Fitting a minibinder to a surface-adhesin protein E-like domain

How can a small protein cover a patch of aromatic and aliphatic side chains while accommodating the charged groups around it? Burying nonpolar surface is usually favorable, but taking water from a charge is costly unless a partner replaces it. This site, on a surface-adhesin protein E-like domain-containing protein from Nitrosomonadales, poses that problem with nonpolar residues on its strands and acids and bases nearby. Every structure and outcome here is a prediction, and none rests on a binding measurement.

The target sequence is: MWKSILIALLAMVSTSAIGGWTKVDKNSSDGITRYVDITTIQKSDNKAKMVSLIDYKTAREAIEDKFLSIKVVQEYDCNEVKKRILTFNTYSGNMGKGVVLYTNTTPSKWEILSSPRNIGLILWEIACGN

The starting binder, of 82 residues, is: SYPFRIRAADDPRVREVVNAAGEEVMPFSFDSPLPAYDDDDDVPPDVIRQLYRAVTLQLYISDDVDDLRDARDFLRSLLDAQ

Folding the sequences together gives this model.
């Protein structure tokens, strides 16, 4: 009786997910909010894929594009603690809405996640921790 | 002052920014094949702009950013020289 009750109490994170997005920033940021979609986590062997979203209060620019959000498909190496980006899209609206302004489908090189303050390490723990 | 450069990949749609050690910093796949020329010479301004756009966007989502910032500054300098 003592076994499962104590363990189950710890996994509950503060989640205010709207539309399937779980907020992952622990500190307020200057108009930048990061989310993950836990339902997109796909594990295979020692790798995990997950979709994340970055949402901006104020539009960001790249050349002539103005965008309010980025949706990112990331792949994590759960053994060597590194990640790469498989694809991403920028959106004219918040929360992945509006028009797709840019698509990149070229996988990035692997990045080692070594900084203790790195949001990438937090996302790695979420994707790989199961 | 290590020179960055733009290099063609085996795929004719792909160009990559490389650092002085020849390590890729940012590959980008274009919608159409680019000319078969090597890329040591004049890279078309539109290709430079698209690589700059790609690197700038990558900076919003990458965690290890030092080479990406240098690549962006390199590409910016090429654009400014136009």
């Amino acid at each position: 009786m003592w076994k499962s009750i104590l363990i189950a109490l710890l996994a509950m994170v503060s989640t205010s997910a709207i539309g399937g997005w779980t907020k992952v920033d622990k500190n307020s940021s200057d108009g930048i909010t990061r989310y993950v979609d836990i339902t997109t986590i796909q594990k295979s062997d020692n790798k995990a894929k997950m979709v994340s979203l970055i949402d901006y209060k104020t539009a960001r620019e790249a050349i002539e594009d103005k965008f309010l959000s980025i949706k990112v498909v990331q792949e994590y190496d759960c053994n060597e603690v590194k990640k790469r980006i498989l694809t991403f899209n920028t959106y004219s609206g918040n929360m992945g809405k509006g028009v797709v302004l840019y698509t990149n489908t070229t996988p990035s090189k692997w990045e080692i996640l070594s900084s203790p303050r790195n949001i990438g390490l937090i996302l790695w723990e979420i994707a790989c921790g199961n | 002052s290590y020179p960055f450069r733009i290099r063609a990949a085996d795929d004719p749609r792909v160009r990559e920014v490389v650092n002085a050690a020849g390590e890729e910093v940012m590959p980008f796949s274009f919608d159409s094949p680019l000319p078969a020329y090597d890329d040591d010479d004049d890279v078309p301004p539109d290709v430079i702009r698209q690589l700059y756009r790609a690197v700038t966007l990558q900076l919003y989502i990458s965690d290890d950013v030092d080479d990406l910032r240098d690549a962006r500054d390199f590409l910016r300098s090429l654009l400014d020289a136009q």

The binder meets the target with its first helix, the loop that follows, and its third strand. Each variant is made from the best design so far and compared with it. Mutated residues always belong to the binder.

What happens with glutamine in place of Arg53, isoleucine in place of Tyr60 and valine in place of Ile61, all in the helix? The variant is predicted to bind worse. Arg53 forms a salt bridge with the target's Asp65 and a hydrogen bond to its Leu101 backbone, and glutamine keeps neither. Tyr60 lies against target Arg60, Phe67 and Ile70, which isoleucine only grazes. Val61 keeps the nonpolar neighbors of Ile61 but loses a backbone hydrogen bond to target Lys83. Any of these losses could contribute.

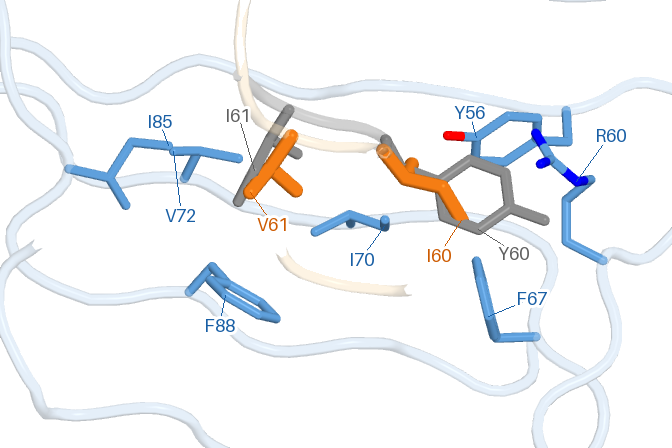
Valine in place of Ile61 and isoleucine in place of Tyr60 near target Phe67, Ile70, Val72 and Phe88, with old side chains gray, new ones orange and target residues blue. The close-ups each come from a single predicted structure, whose polar contacts are dashed; the text goes by what most predictions agree on, which may be fewer bonds.

How does the binder fare with glutamine in place of Glu24, isoleucine in place of Phe28 and glutamate in place of Leu57? The result is a large predicted loss. Leu57, in the helix, sits among the target's Ala62, Phe67, Phe88, Thr90 and Tyr102, where burying a carboxylate is probably costly. On the strand, Ile28 gives up the ring's packing against target Tyr102 and Asn104. Loop position 24 only brushes target Lys109 either way. The individual effects cannot be separated.

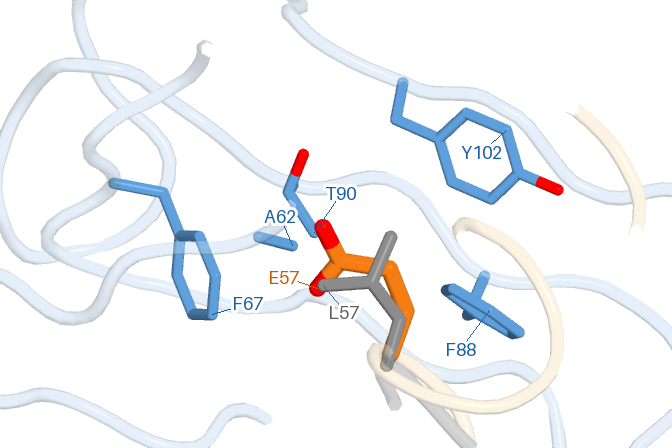
Glutamate in place of Leu57, with target Ala62, Phe67, Phe88, Thr90 and Tyr102.

What does arginine in place of Ser29 do on the strand? Predicted binding is essentially unchanged, and serine stays. This position hydrogen-bonds to the target's Thr106 through its backbone, which arginine can do equally well. The longer side chain adds packing on Thr106 without evident benefit.

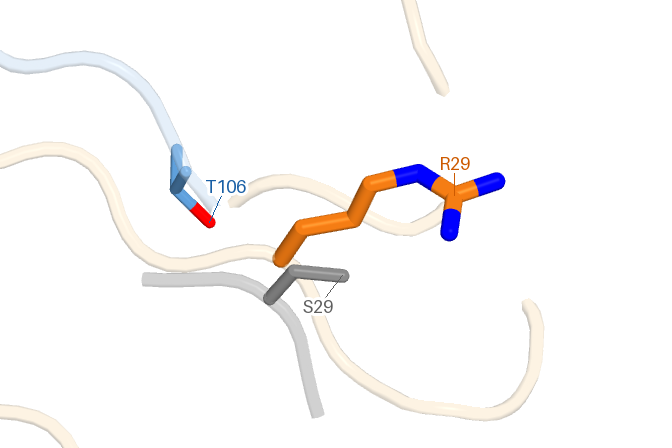
Arginine in place of Ser29, beside target Thr106.

What follows from aspartate in place of Glu24, leucine in place of Gln58 and arginine in place of Ser62? Together they are predicted to destabilize the complex. Positions 24 and 58 have only glancing contacts before and after. Arg62, just past the helix, replaces serine's hydrogen bond to target Glu111 with a salt bridge. However, the binder's Ile61 and Asp63 lose their polar links to target Lys83, and its Arg53 loses the bond to target Leu101. The new ion pair may not repay those losses.

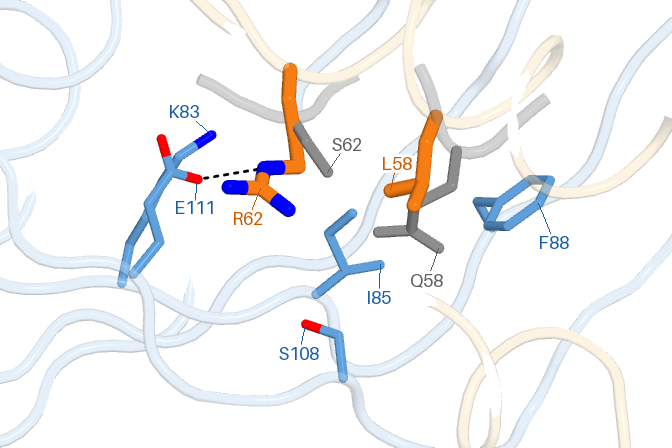
Arginine in place of Ser62 and leucine in place of Gln58, with target Lys83, Ile85, Phe88 and Glu111.

What is the effect of leucine in place of Met26, on the strand? It gives a predicted gain, and this variant becomes the best design so far. Methionine just reaches the target's Asn104, while leucine has no lasting target contact. Elsewhere, binder Gln58 settles against target Ile85 and binder Arg53 loses its bond to target Leu101. These contacts do not explain the gain, which might arise within the binder itself.

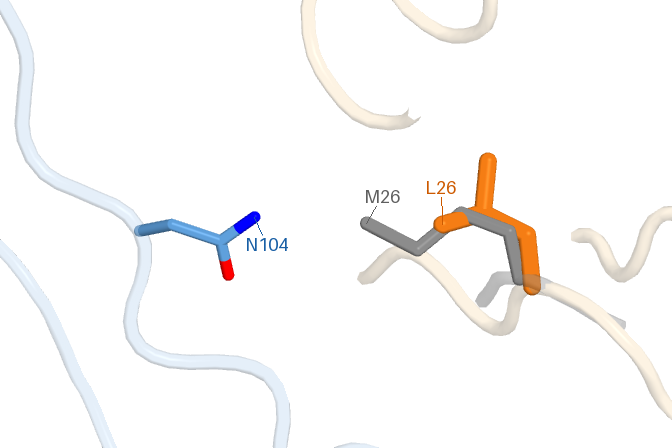
Leucine in place of Met26, with target Asn104.

With Leu26 carried forward, how does histidine in place of Phe28 perform? It is predicted to bind much worse. Phe28 now touches the target's Tyr102, Asn104 and Thr106 only lightly, whereas histidine packs on Asn104 and Ser108 and makes a backbone hydrogen bond to Asn104. More contact therefore need not mean a better design. The larger, less polar phenyl ring may help support the binder's own strand.

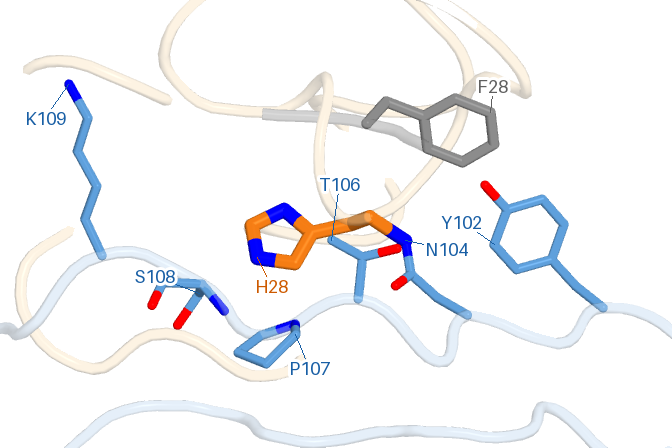
Histidine in place of Phe28, with target Tyr102, Asn104, Thr106 and Ser108.

What comes of tryptophan in place of Glu24, asparagine in place of Pro27 and serine in place of Gln58? The combination brings a predicted loss. Trp24 packs against the target's Ser108 and Lys109 and adds a backbone hydrogen bond to the lysine. But Asn27 loosens the strand's contact with target Thr106, and Ser58 loses the helix's packing on target Ile85 at that position. Those losses plausibly outweigh the new contacts.

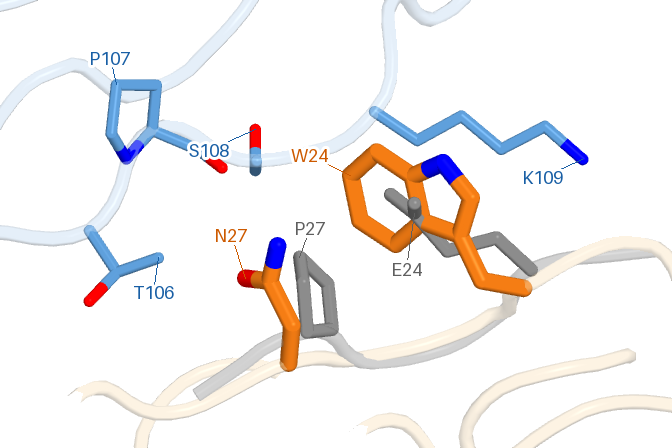
Tryptophan in place of Glu24 and asparagine in place of Pro27, along target Thr106 to Lys109.

What if the binder has histidine in place of Pro27, histidine in place of Phe28 and valine in place of Arg49? This variant is predicted to bind worse. His27 still rests on the target's Thr106, but His28 merely skims its Tyr102. In the helix, Val49 cannot keep arginine's salt bridge to target Glu64. Since His28 is unfavorable alone, it is a reasonable suspect here.

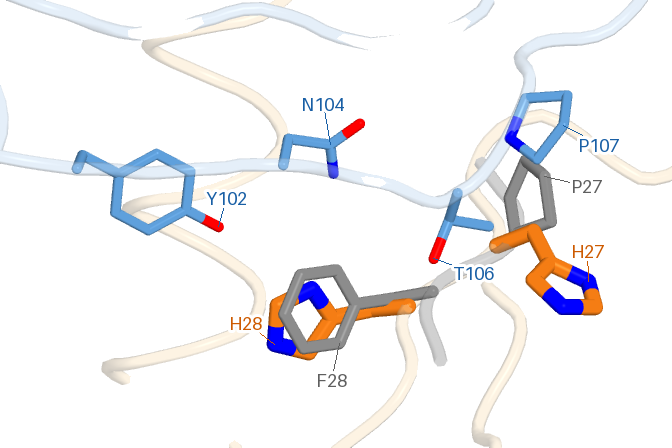
Histidines in place of Pro27 and Phe28, with target Tyr102, Asn104 and Thr106.

How does the complex respond to glutamine in place of Arg49, glutamine in place of Leu57 and histidine in place of Asp63? The mutations are predicted to destabilize it greatly. Salt bridges from position 49 to target Glu64 and from loop position 63 to target Lys83 disappear, although His63 removes a like-charge clash with target Glu111. Gln57 loses contact with target Phe67 and Thr90. Its amide probably suits these largely nonpolar surroundings poorly, but the other mutations may share the cost.

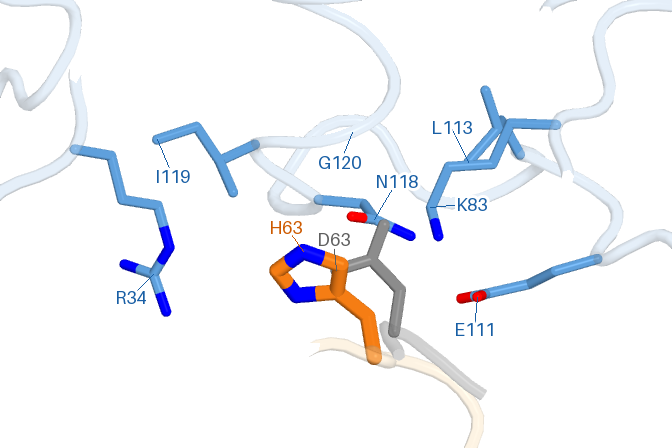
Histidine in place of Asp63, with target Lys83, Glu111, Asn118 and Ile119.

What does isoleucine in place of Phe28 do alone? It produces a predicted loss. Like phenylalanine, it makes only faint contact with the target's Tyr102 and Asn104. Binder Gln58 leaves target Ile85, while binder Arg53 regains its bond to target Leu101. The contacts offer little explanation, but nonpolar character alone seems insufficient, and the ring's shape may matter.

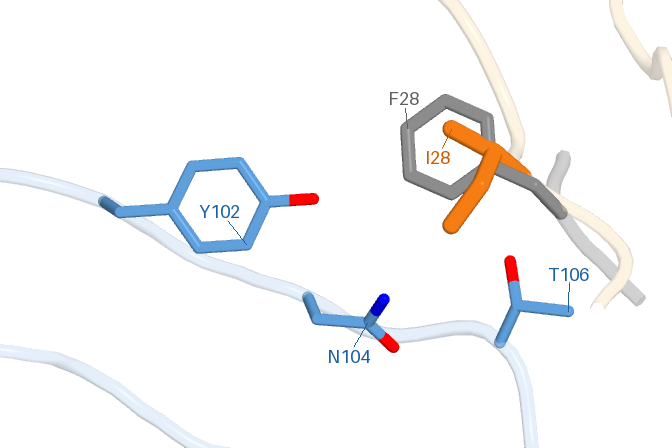
Isoleucine in place of Phe28, with target Tyr102, Asn104 and Thr106.

What results from aspartate in place of Glu24, lysine in place of Arg49 and valine in place of Leu57? The predicted loss is large. No reliable bound arrangement emerges, so the new contacts cannot be described. Each mutation keeps its residue's chemical class but shortens the side chain. Valine might underfill the space beside target Phe67 and Phe88, though this variant cannot establish that.

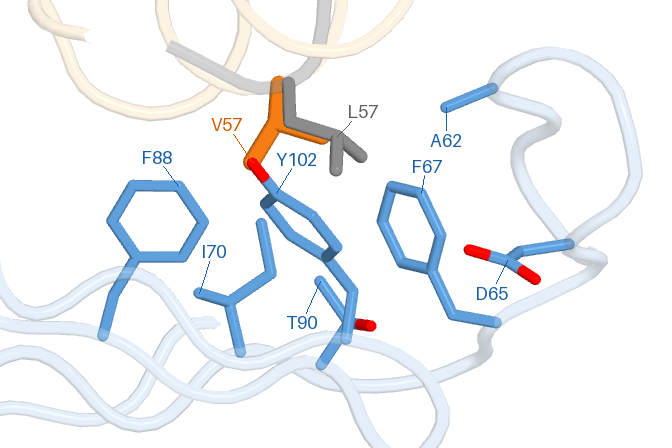
Valine in place of Leu57, with target Ala62, Phe67, Phe88 and Tyr102.

What about methionine in place of Pro27, alanine in place of Arg49 and phenylalanine in place of Leu57? The variant is predicted to bind about as well, and it is not carried forward. Met27 keeps the packing on target Thr106, and Phe57 keeps all of leucine's neighbors. Ala49 gives up the salt bridge to target Glu64, and binder Asp63 loses its own to target Lys83. These bridges may be dispensable, unless the other mutations compensate.

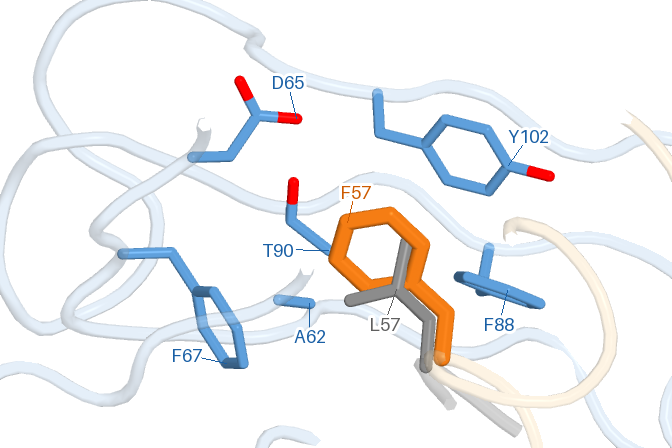
Phenylalanine in place of Leu57, with target Ala62, Phe67, Phe88, Thr90 and Tyr102.

What is the outcome with histidine in place of Glu24, phenylalanine in place of Leu57 and asparagine in place of Ser62? This variant is predicted to bind far worse. His24 packs on target Lys109, and Phe57 holds leucine's contacts while also reaching target Asp65. Asn62 hydrogen-bonds to target Lys83 instead of Glu111, and binder Asp63 loses its links to both. Because Phe57 is tolerated in the preceding variant, the rearranged loop is a plausible cause, though not an isolated one.

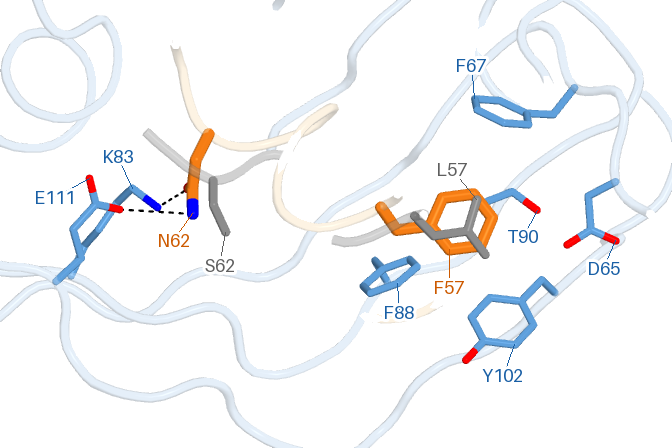
Phenylalanine in place of Leu57 and asparagine in place of Ser62, with target Phe67, Lys83, Phe88 and Glu111.

What happens with serine in place of Asp39, in a binder loop? The mutation is predicted to stabilize the complex, and it joins Leu26 in the best design so far. Neither side chain has steady contact with the target, so the interface does not account for the gain. Asp39 lies in a run of aspartates, and removing one charge may ease repulsion within the binder.

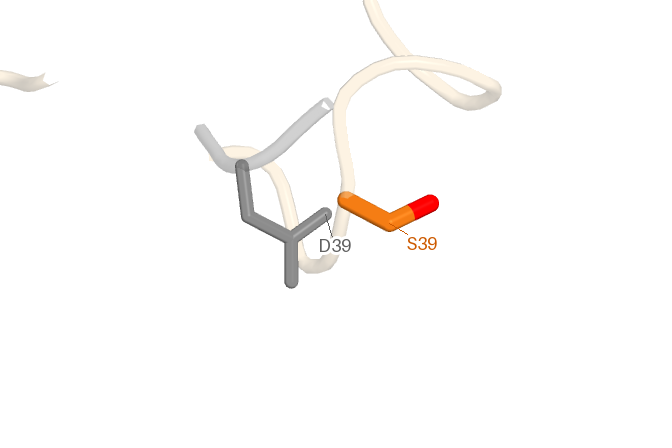
Serine in place of Asp39, with no target residue near enough to draw.

How does isoleucine in place of Leu57 compare? It causes a large predicted loss. Isoleucine still meets the target's Ala62, Phe88, Thr90 and Tyr102 but loses Phe67, and binder Tyr60 loses its hydrogen bond to the backbone of target Glu61. Some new contacts around the binder's strand do not make up for this. The two side chains are isomers, which points to shape: branching next to the backbone probably fits this space, and the helix, less well.

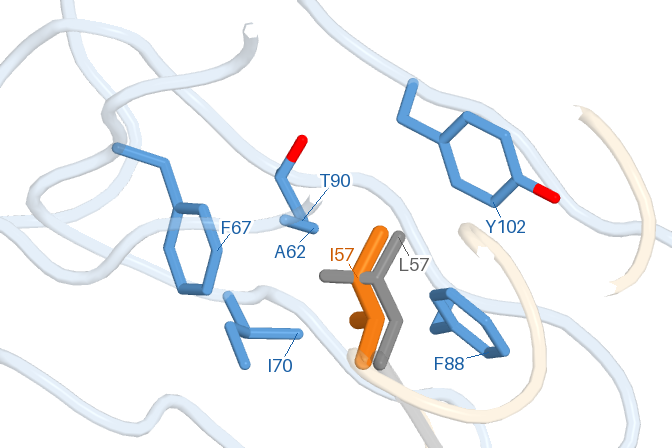
Isoleucine in place of Leu57, with target Ala62, Phe67, Phe88, Thr90 and Tyr102.

What do tryptophan in place of Phe28, arginine in place of Ala54 and valine in place of Thr56 do together? They are predicted to destabilize the complex severely. Trp28 packs more closely on the target's Tyr102 and Asn104. In the helix, Arg54 reaches target Phe88 and hydrogen-bonds to Asn104, while Val56 keeps threonine's contact with target Ala62. Binder Leu57 and Gln58 each lose some packing, so two bulky additions beside the same target residue may be crowding the interface.

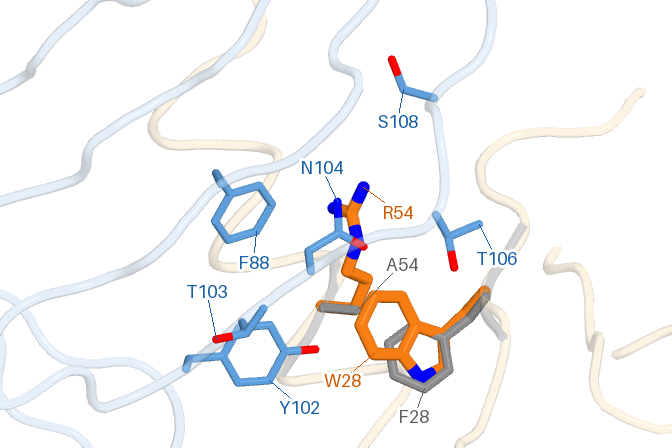
Arginine in place of Ala54 and tryptophan in place of Phe28, with target Phe88, Tyr102 and Asn104.

What does histidine in place of Phe28 do now that Ser39 is present? Again there is a large predicted loss. This time histidine has no lasting target contact, and the binder's Pro27 and Ser29 both let go of target Thr106. The two histidine models differ in their contacts yet agree in outcome, which fits the idea that Phe28 helps position the strand.

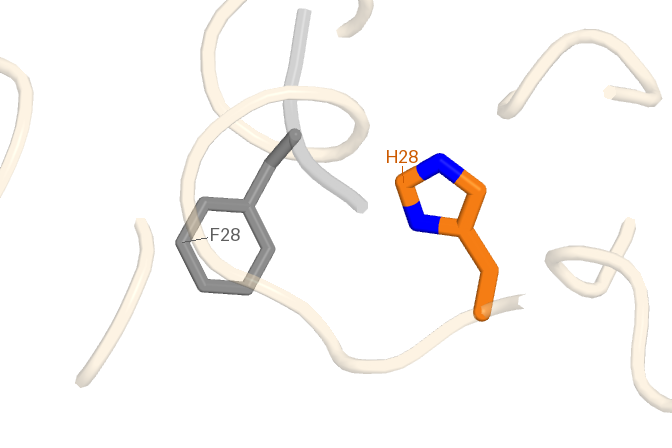
Histidine in place of Phe28, with the old binder laid onto the new pose and no target residue near enough to draw.

How does the binder fare with isoleucine in place of Glu24, tryptophan in place of Arg49 and glutamate in place of Asp64? The variant is predicted to bind better and becomes the best design so far. In the preceding model Arg49 only grazes target Ile63, whereas tryptophan's broad ring packs on both Ile63 and Glu64 of the target. The binder's Glu64 keeps its position's packing on target Glu111 and adds a backbone hydrogen bond to it. Ile24 remains marginal beside target Lys109. Elsewhere the strand packs more closely, though binder Thr56, Leu57 and Ile61 each lose a contact. No single mutation can take the credit.

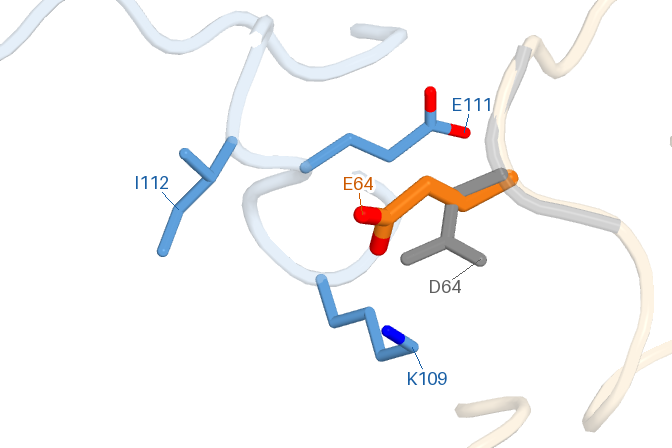
Glutamate in place of Asp64, with target Lys109, Glu111 and Ile112.

That variant is the best overall, carrying Ile24, Leu26, Ser39, Trp49 and Glu64. It shows a large predicted gain over the start, and its interface is modelled with confidence.

The final sequence is: SYPFRIRAADDPRVREVVNAAGEIVLPFSFDSPLPAYDSDDDVPPDVIWQLYRAVTLQLYISDEVDDLRDARDFLRSLLDAQ

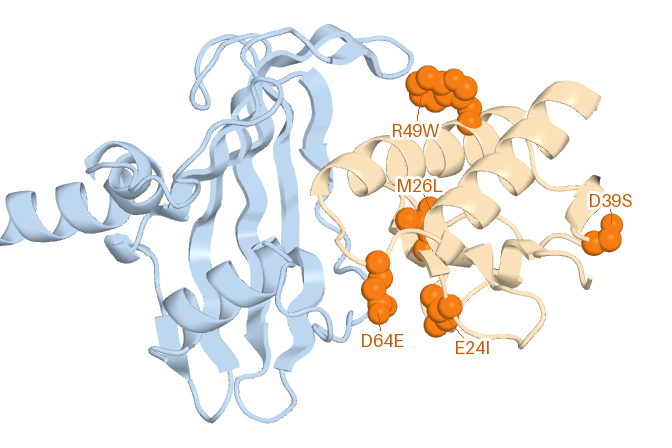
The whole final complex, with the target pale blue, the binder pale orange and the side chains that differ from the start as orange spheres.

What, then, does this target want from a binder? The predictions favor a helix that lays nonpolar side chains on the target's strands: Leu57 against target Phe67, Phe88 and Tyr102, Tyr60 against Phe67 and Ile70, and Ile61 against Ile70, Val72, Ile85 and Phe88. Position 57 appears to need leucine's shape, with phenylalanine tolerated in one combination. Isoleucine is disfavored there even alone, and valine, glutamine and glutamate appear only in variants with large predicted losses. On the binder's strand, the predictions favor Phe28 over histidine or isoleucine despite its light contacts, while position 29 bonds through its backbone and accepts serine or arginine.

Around this core, the favored design pairs Arg53 with target Asp65, rests Trp49 on target Ile63, and uses Ser62, Asp63 and Glu64 to engage target Lys83 and Glu111, although none of these is tested alone. The predictions also favor Leu26 and Ser39, which have no steady contact with the target. They caution against larger residues at position 62, against adding bulk at 28 and 54 together, and against assuming that an extra hydrogen bond or salt bridge improves a design.